Side-chain changes in a nanobody against a TfoX/Sxy family protein

A phenylalanine on a helix of the target sits in the middle of this site, where the starting nanobody meets it with both CDR1 and CDR3. The target is a TfoX/Sxy family protein from Hyphomicrobiales, possibly a single domain of it. All structures and outcomes here come from computation: they are plausible predictions that no measurement has verified.

Target sequence: MAVSKEFAECLREQFSVVPGSETRRMFGGVGVFRHGLMYALGTSGGRLAFKTDSETIPAFEAAHCEEWIHTRANGTTARMGYWYAPDYILDDPEAFEKWAFEAYVTAVRADSRKPAGKRKLK

Starting nanobody: QVQLAETGGGLVQPGGARTLSCAASESVSSMRIIGWYRQAPGKPRELVAEILVADVIKYGDSLKGRFTISRDNAANTVNLQMNNLAPEDTALYYCNAVLKEGPGSSRYWGQGTQVTVSS

Modelled complex:
Amino acid sequence: MAVSKEFAECLREQFSVVPGSETRRMFGGVGVFRHGLMYALGTSGGRLAFKTDSETIPAFEAAHCEEWIHTRANGTTARMGYWYAPDYILDDPEAFEKWAFEAYVTAVRADSRKPAGKRKLK
Amino acid sequence: QVQLAETGGGLVQPGGARTLSCAASESVSSMRIIGWYRQAPGKPRELVAEILVADVIKYGDSLKGRFTISRDNAANTVNLQMNNLAPEDTALYYCNAVLKEGPGSSRYWGQGTQVTVSS
């Protein structure tokens, strides 16, 4: 589950439209973080997915996106709360920024629900 | 719809100080994120400072220590105190807010206020 250097660099460049974002090469993929919160990821298959929750999933469904299903090494699957990005935003920086920042806000909502000692935003 | 209005821009001498104010048409306490961005000509927009829930404050990488963001609930504004200004601080400064409530996140921008630091 390793991603190419070229894909990782492409994501870094695309996410520059959300100031303060960082990409990290991770075991099996690329994580996209802002202020320590992961809000997007690049899969080993070279696809981009965004963090979602009940407030944002309807927009992904309306755009005919698919939920990302994580497959573990033992063959079992998990839903991680990430959905693949709409294809059209990859060539549209304004749309990309809108969808990406919405995913960051989703990560902020998730962090705010954690007990204070477990929160990453400090 | 939220309206954001920036004030306080203008011409300032190097080493000077200036306070920018962002007035909002909705309560600033109803914002999940509210803060300031800037954009100099020919450069990408960058984060200056923002306040998140629980009063967590984040600054742009090179701006901490010179700039201070604060919320004034009585005036319903978010203010940016800028000290020791230099020509590289010349930019259009924008207020930005995200509401806590509503279907999905809503993100709003002001029209911006120009700060020009003369050389």

Numbering runs sequentially along each chain, not by an antibody scheme. Every change is in the binder, and each mutant is made from and compared with the baseline, the best design so far.

1. Problem: What does S105→G in CDR3 do? Solution: It brings a large predicted loss. The binder's S105 hydrogen-bonds through its backbone to the target's E102, and the mutant has no reliable pose. Glycine could make the same bond, so that contact alone does not explain the result. Serine may help hold the loop in shape.

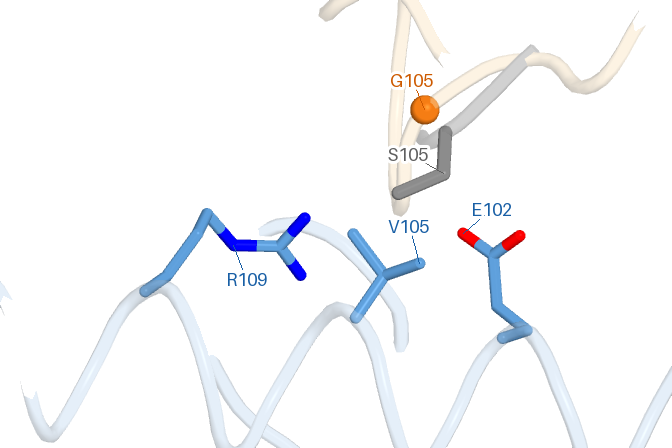
S105→G laid onto the baseline pose near the target's E102, V105 and R109, with the old side chain gray, the new one orange and target residues blue. Only one of the repeated predictions is pictured each time, with dashes for its possible hydrogen bonds; some don't hold up in repeat predictions, and the text doesn't count them.

2. Problem: How does V56→G in CDR2 fare? Solution: The mutant comes out behind in the prediction. Valine rests against the target's L121 and K122, at the end of the chain. With glycine the binder cannot be placed confidently, which suggests that this nonpolar contact helps anchor CDR2.

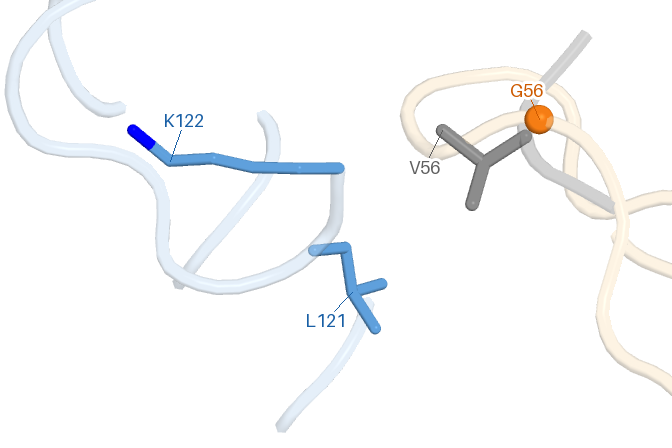
V56→G laid onto the baseline pose, with the target's L121 and K122.

3. Problem: What follows from G104→R in CDR3? Solution: The change is computed to be unfavorable. Glycine only grazes the target's E102. Arginine might in principle pair with that acid, but no dependable pose emerges. The loop may need glycine's small size or its backbone freedom.

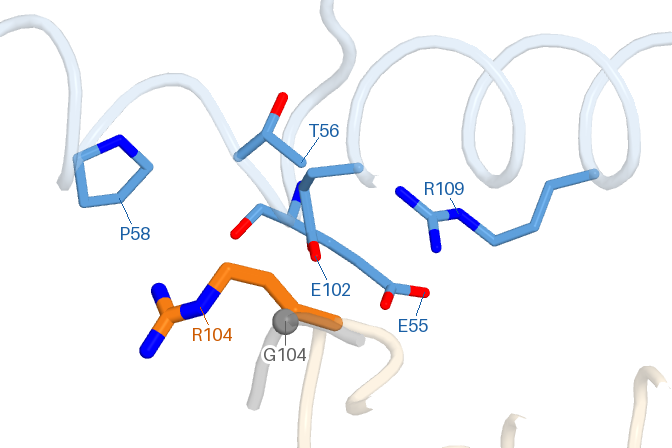
G104→R laid onto the baseline pose, with target residues including E55, E102 and R109.

4. Problem: What is the effect of P103→V in CDR3? Solution: It is a predicted gain, and the mutant becomes the baseline. Proline has no consistent contact, whereas valine packs against the target's A59 and W99, a nonpolar patch suited to a small branched side chain. The pose also shifts. The binder's R32 gains a salt bridge to the target's E102, and both R32 and the binder's V53 settle against the target's V105. Packing is lost between binder R32 and target R109, binder E50 and target H35, and binder V56 and target K122. The benefit may come from the new patch, the shift or both.

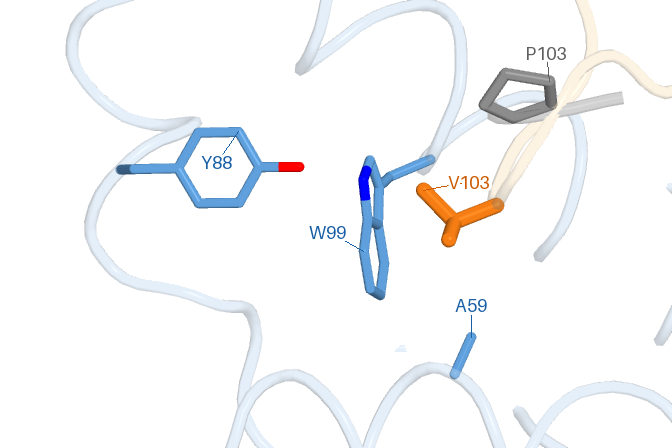
P103→V with the old binder laid onto the new pose, beside the target's A59, Y88 and W99.

5. Problem: How does G104→E in CDR3 compare with the baseline? Solution: It comes out far behind in the prediction. Glycine now brushes the target's K98 and E102, and glutamate leaves the pose uncertain. Since both charges fare poorly here, the trouble is probably the presence of a side chain more than its sign.

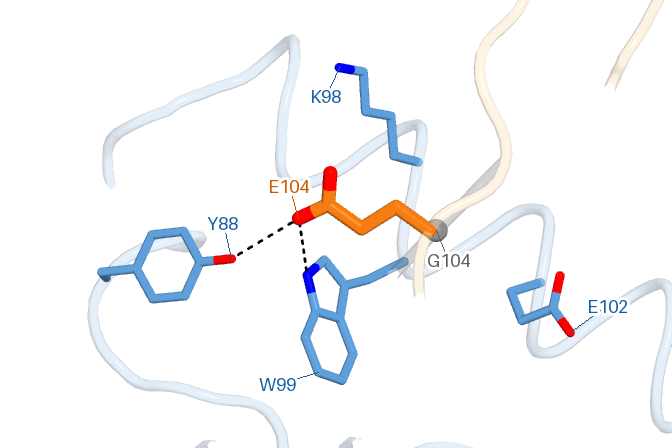
G104→E with the target's Y88, K98, W99 and E102.

6. Problem: What happens with I33→F in CDR1? Solution: The result is a predicted loss. Isoleucine lies against the target's F101 and V105. Phenylalanine keeps these and adds the target's Y104, while the binder's S105 gains packing on the target's E102. The added contacts do not explain the loss, though a rigid ring may fit this surface less comfortably than isoleucine.

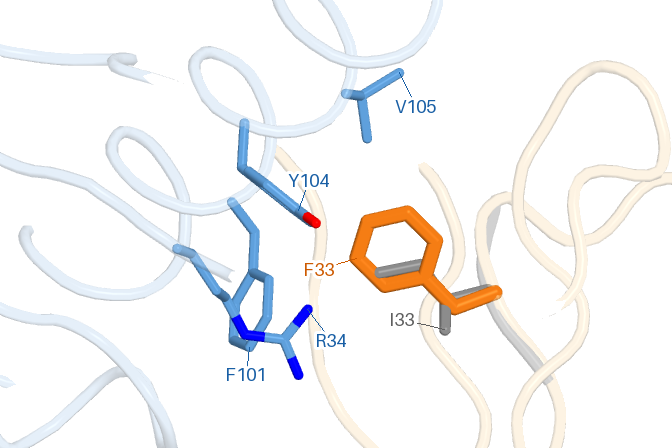
I33→F with the target's R34, F101, Y104 and V105.

7. Problem: What does G104→W do to CDR3? Solution: It is computed to be strongly unfavorable. Where glycine skims the target's K98 and E102, the largest side chain yields no trustworthy pose. This again suggests a turn that cannot readily take a side chain.

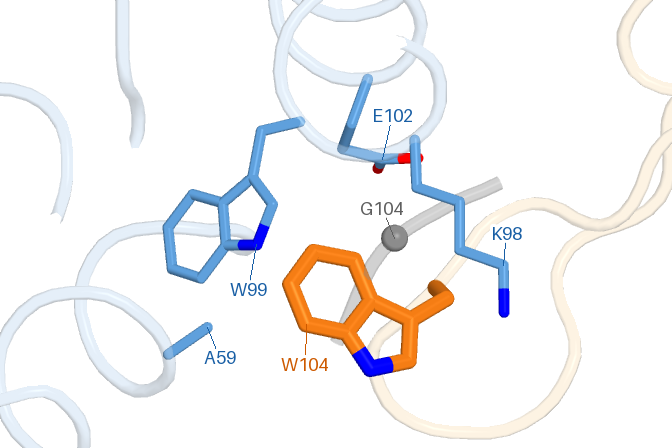
G104→W with the target's A59, K98, W99 and E102.

8. Problem: How does K58→I in CDR2 fare? Solution: It comes out ahead in the prediction and is carried forward. Lysine and isoleucine both pack on the target's H35, so the contacts do not show why. A compact nonpolar side chain may cover the histidine ring better than a flexible, charged one.

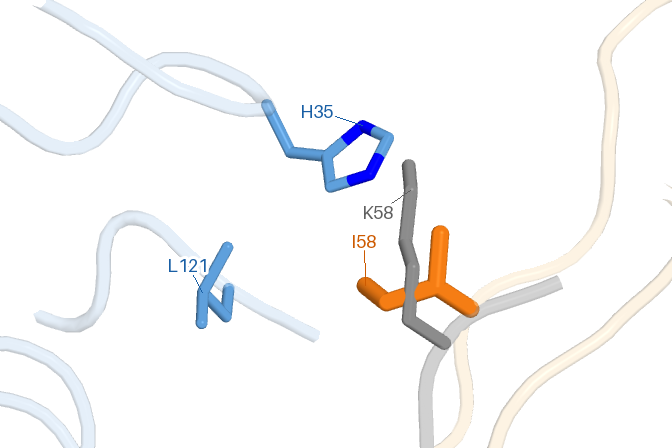
K58→I with the target's H35 and L121.

9. Problem: What comes of G104→N in CDR3? Solution: A large predicted loss follows. Asparagine reaches the target's K98 and W99, going beyond glycine's faint touch, but its neighbors give way. The binder's V103 leaves W99, and its S105 loses both a backbone hydrogen bond with K98 and packing on the target's F101. Even a modest side chain appears to unseat the loop.

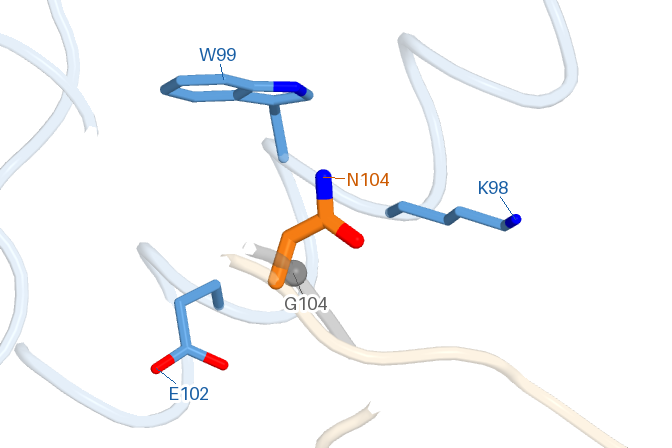
G104→N with the target's K98, W99 and E102.

10. Problem: What is the effect of S105→K in CDR3? Solution: The mutant falls far behind in the prediction. In this baseline, serine makes a backbone-to-backbone hydrogen bond with the target's K98, packs on its F101 and hydrogen-bonds to its E102. With lysine, the binder finds no convincing placement. Taken with the glycine mutant, this suggests a close fit for a small polar side chain.

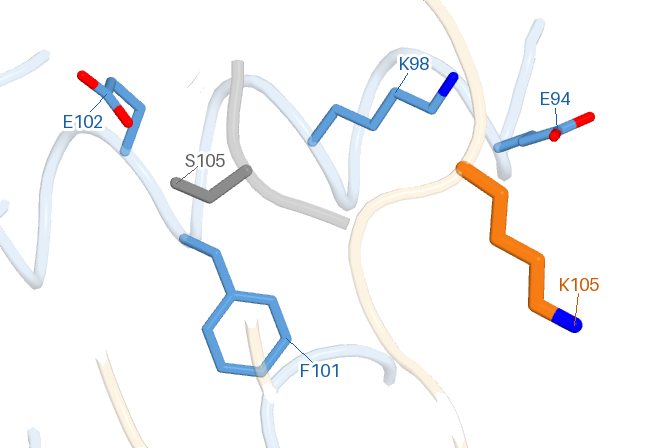
S105→K laid onto the baseline pose, with the target's E94, K98, F101 and E102.

11. Problem: How does I58→T in CDR2 compare? Solution: It is computed to be unfavorable. Threonine still touches the target's H35, and the binder's V56 gains contact with the target's V108, but the binder's S105 slips off the target's F101. Isoleucine now outranks both lysine and threonine, consistent with a preference for a fully nonpolar side chain.

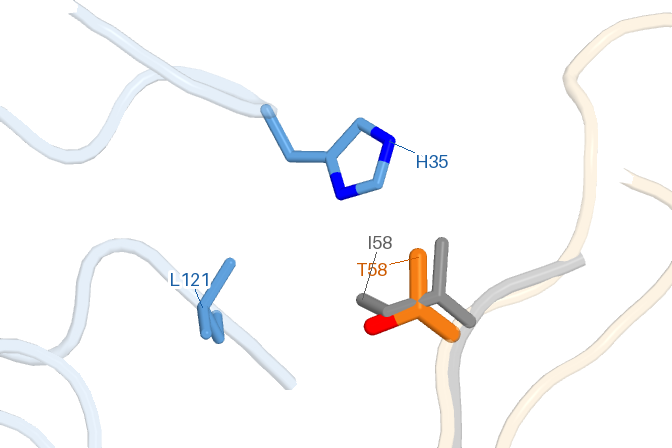
I58→T with the target's H35 and L121.

12. Problem: What follows from E50→K in CDR2? Solution: The predicted loss is large. Glutamate forms a salt bridge with R34, on a strand of the target, and the lysine mutant has no well-defined pose. Reversing the charge probably turns that attraction into repulsion.

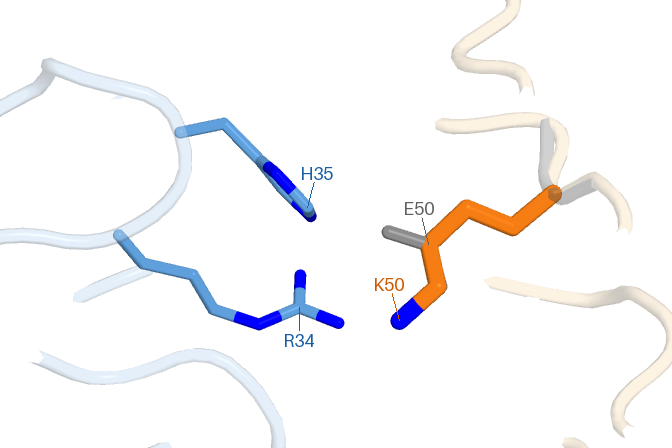
E50→K laid onto the baseline pose, with the target's R34 and H35.

13. Problem: What happens with G104→L in CDR3? Solution: This mutant comes out behind in the prediction. Leucine packs on the target's K98 and W99, where glycine makes little or no contact. However, the binder's V103 loses W99, its S105 loses the backbone bond with K98, and its K100 loses a salt bridge to the target's E102. Charged, polar, aromatic and aliphatic replacements all trail glycine, which seems to let its neighbors sit properly.

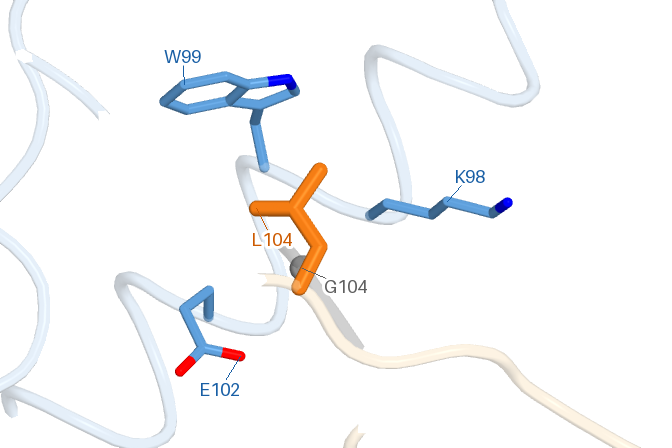
G104→L with the target's K98, W99 and E102.

14. Problem: What does S106→A in CDR3 do? Solution: It is computed to be favorable and joins the baseline. Serine scarcely meets the target's K98, whereas alanine packs against it, and the binder's L52 gains contact with the target's Y104. The hydrocarbon stem of lysine plausibly suits a methyl group better than a hydroxyl.

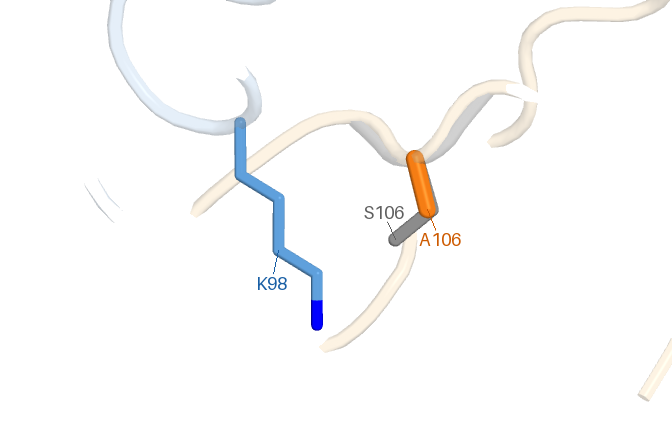
S106→A with the target's K98.

15. Problem: How does R107→F in CDR3 fare? Solution: It is about level in the prediction, so the baseline stays. Arginine hydrogen-bonds to the backbone of the target's V17, packs on its P19, E97 and F101, and forms a salt bridge with E97. Phenylalanine keeps only the packing on P19 and F101, while the binder's I58 picks up the target's L121. Nonpolar contact may offset the lost polar bonds.

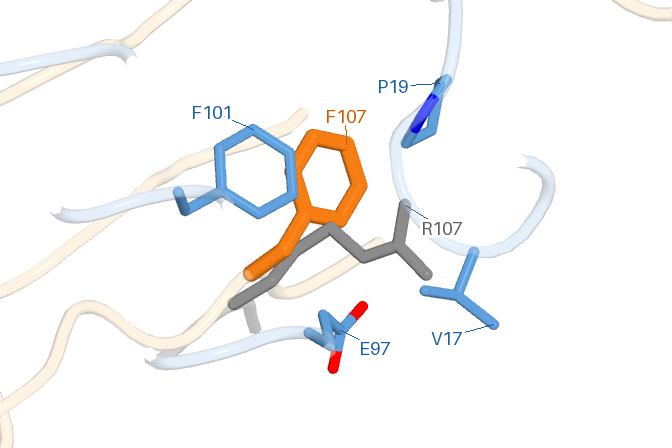
R107→F with the target's V17, P19, E97 and F101.

16. Problem: What is the effect of R107→Q in CDR3? Solution: A predicted gain makes this mutant the baseline. Glutamine keeps arginine's hydrogen bond to the target's V17 backbone and its packing on F101, while giving up P19 and E97. Like the phenylalanine mutant, it implies that the salt bridge is dispensable. The contacts leave the gain unexplained, though a neutral amide may be less costly to bury.

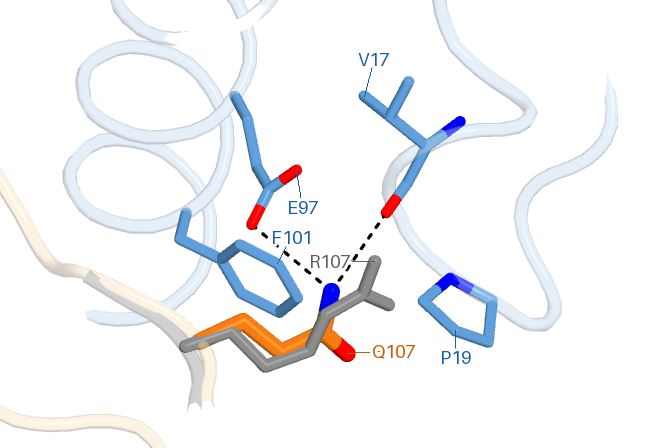
R107→Q with the target's V17, P19, E97 and F101.

17. Problem: What comes of V53→E in CDR2? Solution: The prediction is essentially unchanged, and valine stays. Valine packs on the target's V105, V108 and R109. Glutamate keeps V105 and trades the other packing for a salt bridge with R109, apparently an even exchange.

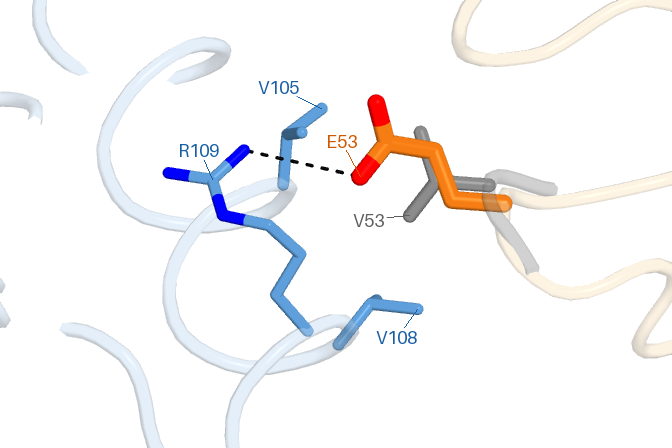
V53→E with the target's V105, V108 and R109.

The best design overall is mutant 16, which carries P103→V, K58→I, S106→A and R107→Q. It comes out far ahead of the starting nanobody in the prediction, with a confidently modelled interface.

Final sequence: QVQLAETGGGLVQPGGARTLSCAASESVSSMRIIGWYRQAPGKPRELVAEILVADVIIYGDSLKGRFTISRDNAANTVNLQMNNLAPEDTALYYCNAVLKEGVGSAQYWGQGTQVTVSS

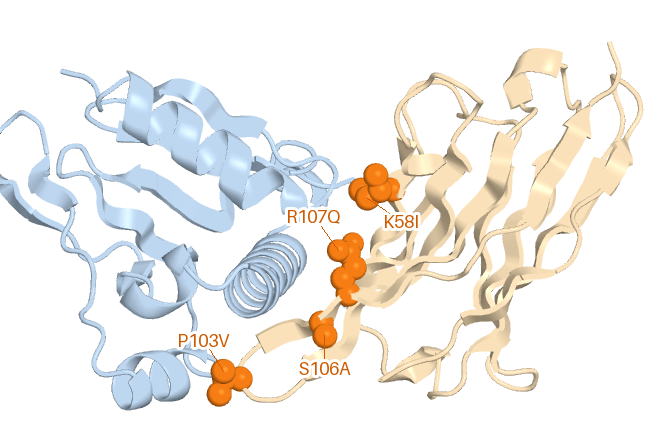
The whole final complex, with the target pale blue, the binder pale orange and the side chains that differ from the start as orange spheres.

Against this target, the predictions favor a CDR3 that lies closely along the helix bearing K98, W99, F101 and E102. In the binder, that means valine at 103 for the target's A59 and W99, glycine at 104, serine at 105 for its hydrogen bonds, alanine at 106 against K98, and glutamine at 107 for the V17 backbone and F101. In the final model, the binder's R32 and K100 also pair with the target's E102, and its E101 with the target's K98.

Elsewhere, the predictions favor an acid at binder position 50 facing the target's R34, and aliphatic side chains at 33, 56 and 58 against the target's F101, L121 and H35, respectively. Position 53 accepts either valine or glutamate. The changes to avoid are any of the tested side chains at 104, glycine or lysine at 105, a positive charge at 50, glycine at 56, phenylalanine at 33 and a polar replacement for isoleucine at 58. Extra contacts alone do not make a predicted gain, especially when they come at the expense of neighboring residues.